Redesigning a minibinder for a bacterial Pleckstrin homology domain

The target was a bacterial Pleckstrin homology domain-containing protein from Oxalobacteraceae.

Target sequence: MPVLELTDEALTIRLTLWEKLASFQGNVRIPLRHVRGATDDDGFRGTALGLRAPGTGVPGVISAGTYHKGGDRQFVFMTRGRQPLVIELQDEKWARVILGVPDARAMATRINALAMVPA

Starting binder: QHEVEVIENDEEFDRIMEAAEDIADENPNVTAWWNPLGEEDGVVEFELIFYDASTGELTRRRFRMRADEAEAQQ

Backbone model:
Amino acid sequence: MPVLELTDEALTIRLTLWEKLASFQGNVRIPLRHVRGATDDDGFRGTALGLRAPGTGVPGVISAGTYHKGGDRQFVFMTRGRQPLVIELQDEKWARVILGVPDARAMATRINALAMVPA
Amino acid sequence: QHEVEVIENDEEFDRIMEAAEDIADENPNVTAWWNPLGEEDGVVEFELIFYDASTGELTRRRFRMRADEAEAQQ
Repeated sequence: MPVLELTDEALTIRLTLWEKLASFQGNVRIPLRHVRGATDDDGFRGTALGLRAPGTGVPGVISAGTYHKGGDRQFVFMTRGRQPLVIELQDEKWARVILGVPDARAMATRINALAMVPA
Repeated sequence: QHEVEVIENDEEFDRIMEAAEDIADENPNVTAWWNPLGEEDGVVEFELIFYDASTGELTRRRFRMRADEAEAQQ
């Protein structure tokens, strides 16, 4: 499972080698000033992701990689049994990141608390 | 050619992958992906594959890299 590290400066997504292979993505560091907000989306389904570029998708098991939807480039790493966390971005190559996490509401609350703090 | 390139660390892996992503971004008919081949004794073997839809050509580069020990210990 990708590890999400959150500080008052940045959001970092760390991937194991196998996760990098599955998603065609390296570790990601996003300055918090580039984070527009985060939500939990318990209605989210893999078919709503749009067109998959390089990555791995097994319906009902894993969706990992870069997806294109409505002109938006999205980084996705979702596995079965995880809650969808949607992080909206600005000034990044992705419009958003979608990660499967154990508690999406709690994580979204933590992200929003830090990203909404004035510098 | 059956040469296997050894990747020593995450930074080297990320550079190779970024170069492949740049190629795919610059060339709309080219797709790149990793093809995992397996893991033995903590070492993962895998391929970087480029497919050019305009020509039907596949290019393969074969790699070996040690899996992250911290993730394996959890």

All the structures and shifts in binding described here came from computation, and none was measured.

The first step was A32G, in the binder's first strand, where Ala32 rested against the target's Phe24. The replacement was predicted to destabilize the complex severely, and the starting design was kept. The variant could not be placed reliably on the target, so its contacts were unknown. Glycine probably cost both a methyl group beside the ring and some stiffness in the strand.

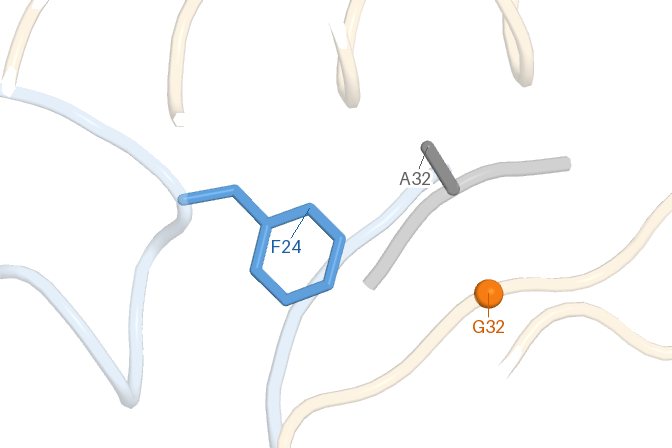
A32G beside the target's Phe24, with the old side chain in gray, the new one in orange and the target in blue. Here and below, any dashes link polar atoms that lie close in one sampled model; the text counts only contacts that most of the models share.

Next came M17Q, in the binder's first helix, where Met17 lay against the target's loop residues Phe24 and Gln25. A large stabilization was predicted, and this became the best design so far. Gln17 kept those contacts and added a hydrogen bond to the backbone of Phe24, while the binder's Ala20 also met that residue. Glutamine has roughly methionine's reach, and its amide likely helped by pairing with an exposed part of the loop backbone.

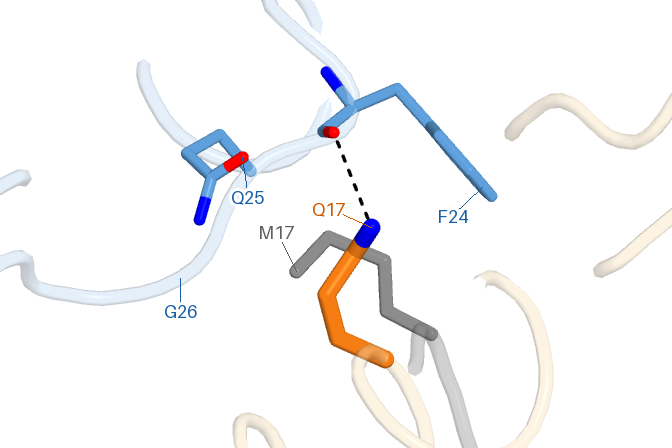
M17Q with the target's Phe24, Gln25 and Gly26.

With Gln17 carried forward, the following step was M65S, in the second strand, where Met65 touched the target's Leu17. Predicted stability stayed about the same, and methionine was retained. Ser65 only grazed Leu17, which suggested that close packing from this position contributed little.

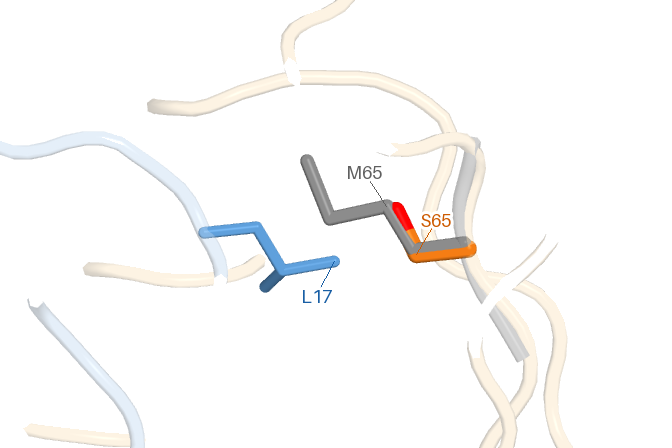
M65S next to the target's Leu17.

Two replacements arrived together in D10W/Q74W. The binder's Asp10, in the first helix, formed a salt bridge with the target's Lys20, while Gln74, at the binder's tip, had no lasting contact. The pair was predicted to destabilize the complex greatly and was dropped. Trp10 leaned on the target's Leu17 and Lys20 without the salt bridge, and Trp74 found no partner. The binder's Asp14 also lost its hold on the target's Gly26 and Asn27. Disruption of this polar patch was a plausible cause, although neither replacement was tested alone.

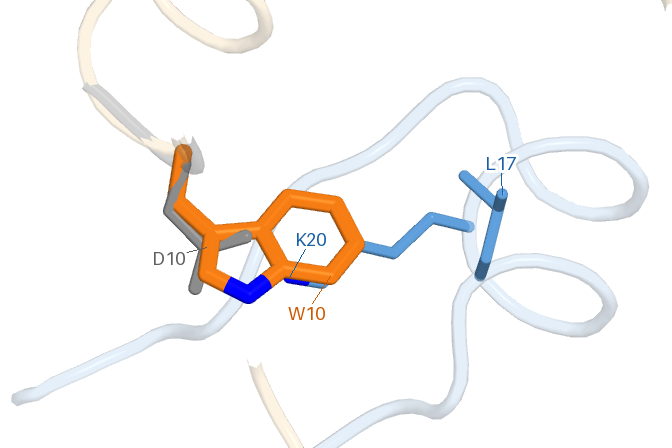
D10W with the target's Leu17 and Lys20, the old binder overlaid on the new pose.

V44L/M65L changed the second strand, where Val44 sat against the target's Leu17 and Trp18, and Met65 against Leu17. Here the prediction was a much less stable complex, so neither was kept. No trustworthy bound arrangement emerged. Leucine is longer than valine, less favorable in a strand, and less pliable than methionine, so either replacement might have spoiled the fit.

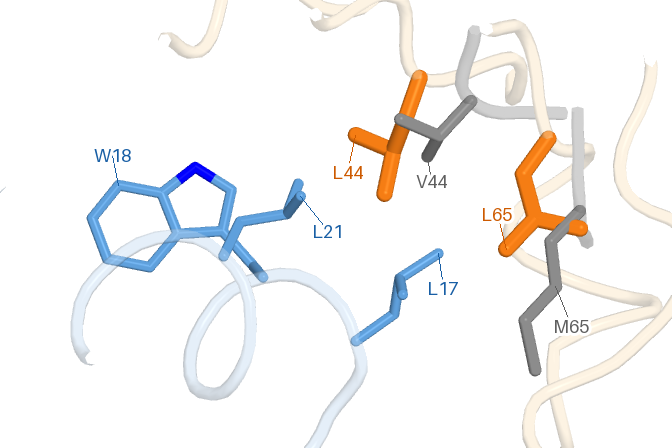
V44L/M65L with the target's Leu17, Trp18 and Leu21.

Back in the first helix, A20M replaced an alanine that touched the target's Phe24. It was predicted to destabilize the complex, and alanine stayed. Despite its size, Met20 made only glancing contact with Phe24. The space beside the ring perhaps suited a methyl group and forced a longer chain to turn away.

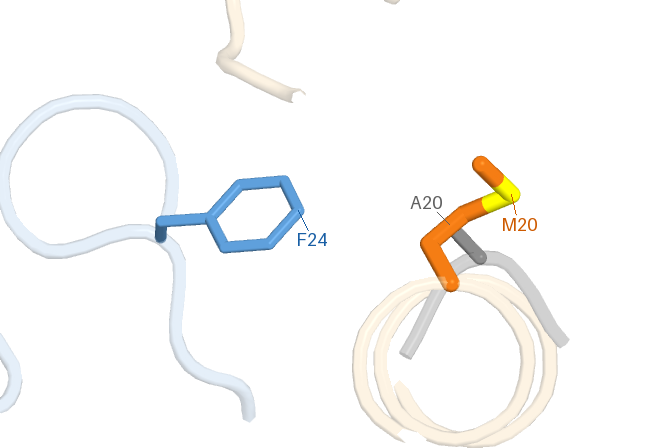
A20M beside the target's Phe24.

The next step was D14E. In the best design so far, Asp14 formed a salt bridge with the target's Lys20, touched Gly26 and hydrogen-bonded to the backbone of Asn27. The modelled complex was destabilized, and the replacement was set aside. Glu14 was left merely brushing Asn27. Since the charge was unchanged, the extra methylene probably carried the carboxylate beyond the spot where it could engage both the lysine and the loop.

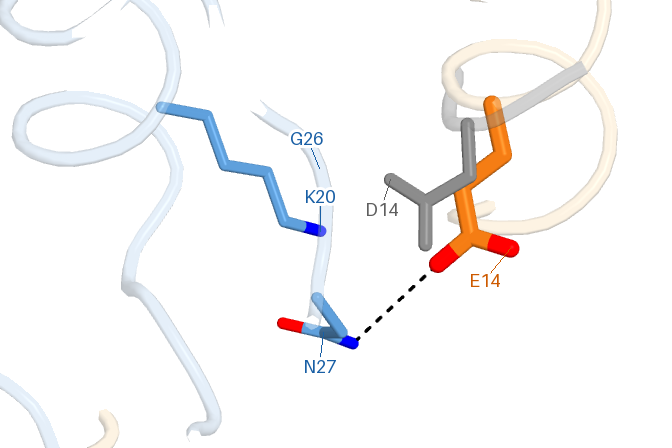
D14E with the target's Lys20, Gly26 and Asn27.

D10E made the same exchange one helical turn away, at the aspartate that also paired with the target's Lys20. Destabilization was predicted, and Asp10 remained. Glu10 preserved the salt bridge and gained a hydrogen bond to the target's Asn27, but the binder's Asp14 lost its contacts with Gly26 and Asn27. The same loss had accompanied Trp10, so larger residues here seemed to interfere with their neighbor. A new bond had to be weighed against what it displaced.

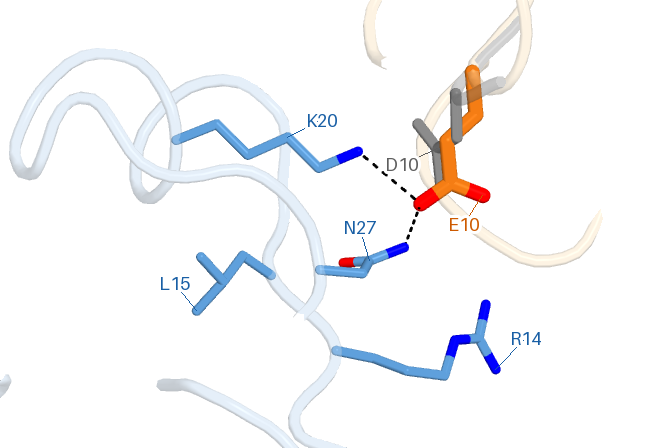
D10E with the target's Arg14, Leu15, Lys20 and Asn27.

Then came F46L, in the second strand, where Phe46 lay across Leu17 and Leu21 of the target's helix. This was predicted to destabilize the complex sharply and was not carried forward. The binder's placement became too uncertain to read contacts from. Leucine is hydrophobic too, but it probably lacked the breadth to cover both target leucines as the ring had.

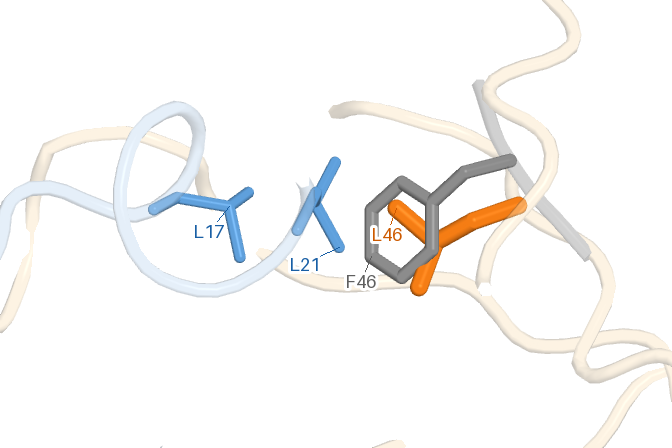
F46L with the target's Leu17 and Leu21.

V44Y revisited the binder's valine that nestled against the target's Leu17 and Trp18. The computed result was a large destabilization, and valine was kept. Again there was no dependable model of the bound state. Taken with the earlier variant containing Leu44, this suggested a snug site suited to a compact, beta-branched side chain.

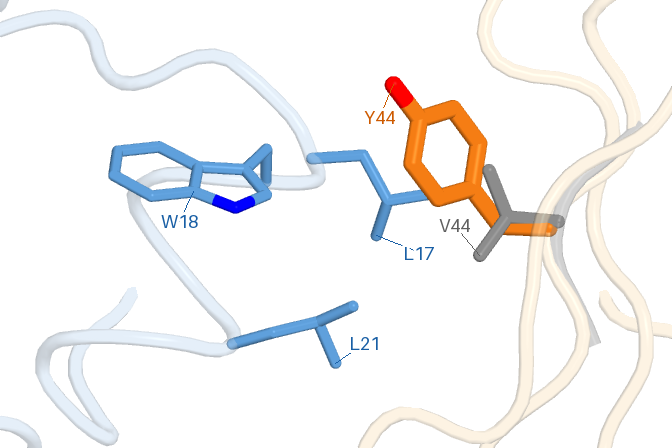
V44Y with the target's Leu17, Trp18 and Leu21.

In the binder's second helix, A72T altered a residue with no persistent target contact. The complex was predicted to be essentially unaffected, and the best design so far stood. Thr72 did not engage the target either, which likely explained the indifference.

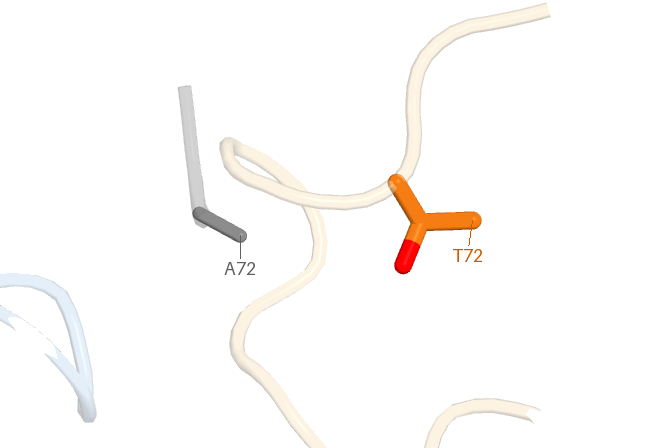
A72T, with the old binder overlaid on the new pose and no target residue near enough to draw.

E21N followed, in the first helix. Glu21 touched the target's Phe24 and formed a salt bridge with its Lys93, having paired with its Arg73 in the starting design. The replacement was predicted to stabilize the complex and joined the best design so far. Asn21 stayed against Phe24 without the salt bridge. Elsewhere, the binder's Gln17 gained a hydrogen bond to the backbone of the target's Gln25, and the binder's Asp68 met the target's Thr16. A shorter, neutral side chain may have let the helix settle against the loop, outweighing a salt bridge that had no fixed partner.

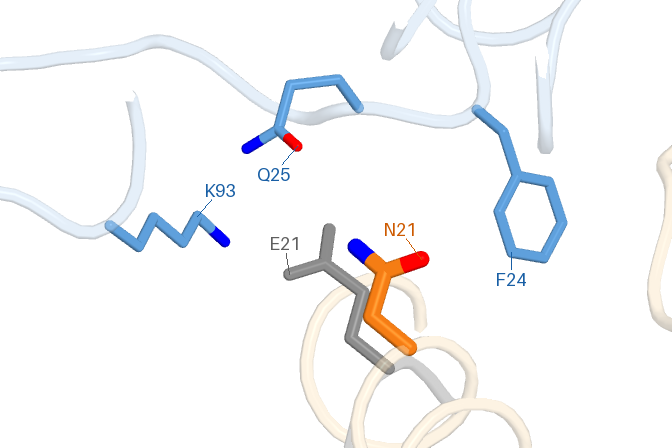
E21N with the target's Phe24, Gln25 and Lys93.

On that background came Q17V/A67S. The binder's Gln17 contacted the target's Phe24 and Gln25 and hydrogen-bonded to their backbone, while Ala67, in a binder loop, skimmed the target's Leu17. Little change in stability was predicted, and neither replacement was adopted. Val17 kept the packing without the hydrogen bonds, and Ser67 still scarcely reached Leu17. The binder's Asn21 now bonded to the backbone of Phe24, perhaps making up for the missing glutamine amide.

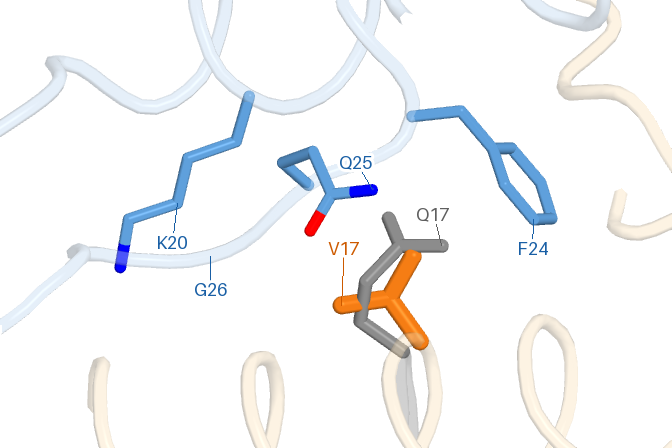
Q17V with the target's Lys20, Phe24, Gln25 and Gly26.

The next step, V43I, involved a second-strand residue that had no regular contact with the target. It was predicted neither to stabilize nor to destabilize the complex appreciably, so valine stayed. Ile43 also remained clear of the interface. Side chains alternate sides along a strand, so this one probably faced away while its neighbor Val44 faced the target.

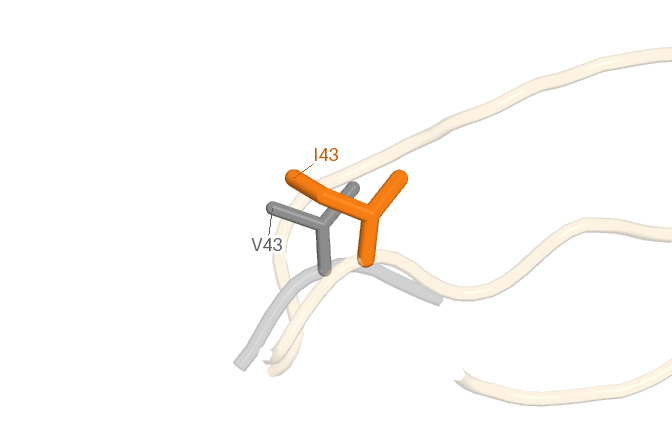
V43I, with no target residue close enough to be shown.

F50L/A67L combined a replacement at the binder's Phe50, a second-strand residue without sustained target contact, with one at Ala67, which just reached the target's Leu17. Together they were predicted to stabilize the complex, and both entered the best design so far. Leu50 stayed off the target, but Leu67 settled against Leu17. The binder's Glu71 also touched Leu17 and hydrogen-bonded to the target backbone at Leu17 and Trp18, while the binder's Asp68 left the target's Thr16. Better burial of Leu17 and an acid near the start of the target's helix were plausible reasons, but the credit could not be divided between the replacements.

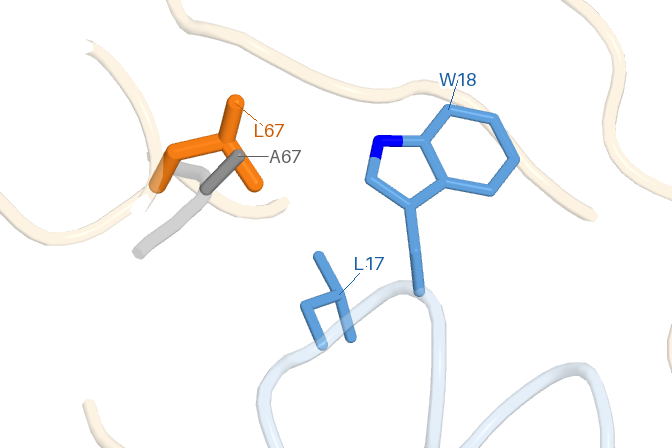
A67L with the target's Leu17 and Trp18.

In the first strand, W34F replaced a tryptophan that spanned the target's Leu21 and Phe24. The prediction was a strongly destabilized complex, and tryptophan was retained. Phe34 still touched both residues. However, hydrogen bonds were lost from the binder's Glu39 to the target's Trp18 and from the binder's Gln17 to the backbone of Gln25. New ones linked the binder's Asp10 to the target's Asn27, and Gln17 to the backbone of the target's Gly26. This exchange did not readily explain so large an effect, though the smaller ring may have buried less surface and shifted the binder.

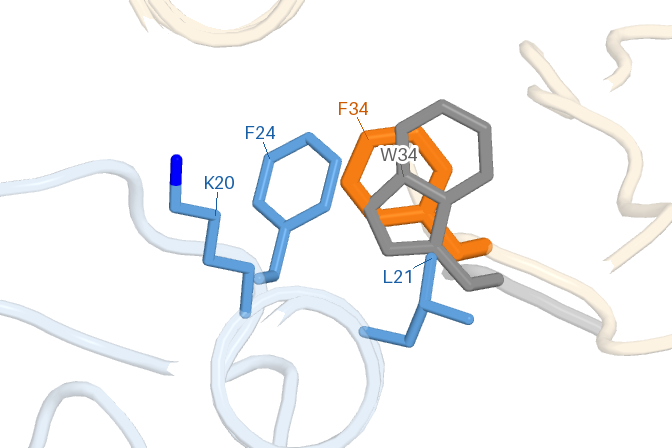
W34F with the target's Lys20, Leu21 and Phe24.

The best design overall carried M17Q/E21N/F50L/A67L. It was predicted to form a far more stable complex than the starting binder, and its interface was modelled with confidence.

Final binder: QHEVEVIENDEEFDRIQEAANDIADENPNVTAWWNPLGEEDGVVEFELILYDASTGELTRRRFRMRLDEAEAQQ

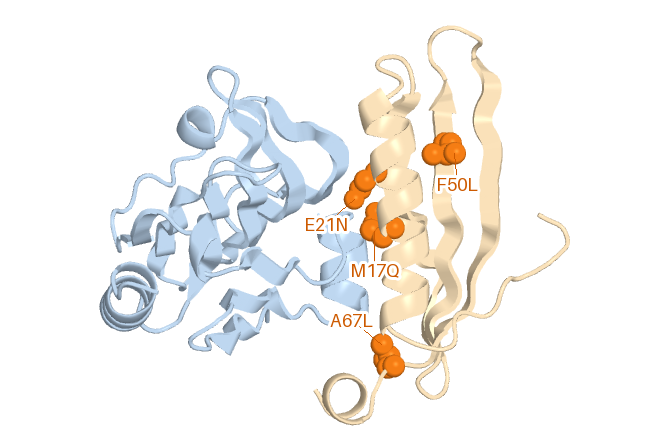
The whole final complex, with the target in pale blue, the binder in pale orange and the side chains that differ from the start as orange spheres.

So what did this target want from a binder? The predictions favored a closely fitted hydrophobic surface over its Leu17, Trp18, Leu21 and Phe24. On the binder, that meant large aromatics at Trp34 and Phe46, a compact branched side chain at Val44, and small methyl groups at Ala20 and Ala32. Phe13, Pro36 and Leu48 belonged to the same surface but were never varied. Leu67 extended it and was favored in company with Leu50, whereas the single replacements at binder positions 43, 65 and 72 made little difference.

Around that surface, the predictions favored polar side chains of suitable reach. Short acids at binder positions 10 and 14 paired with the target's Lys20, and neutral amides at positions 17 and 21 suited its loop at Phe24 and Gln25, although Val17 was tolerated in a design with Asn21 and Ser67. The binder's Glu39 and Glu71 bonded around the target's Trp18, and the binder's Asp25 paired with the target's Arg73, but these went untested. The predictions argued against shrinking the interface aromatics, putting glycine at position 32, crowding positions 20 and 44, and lengthening the aspartates at 10 and 14, even when a replacement looked chemically conservative.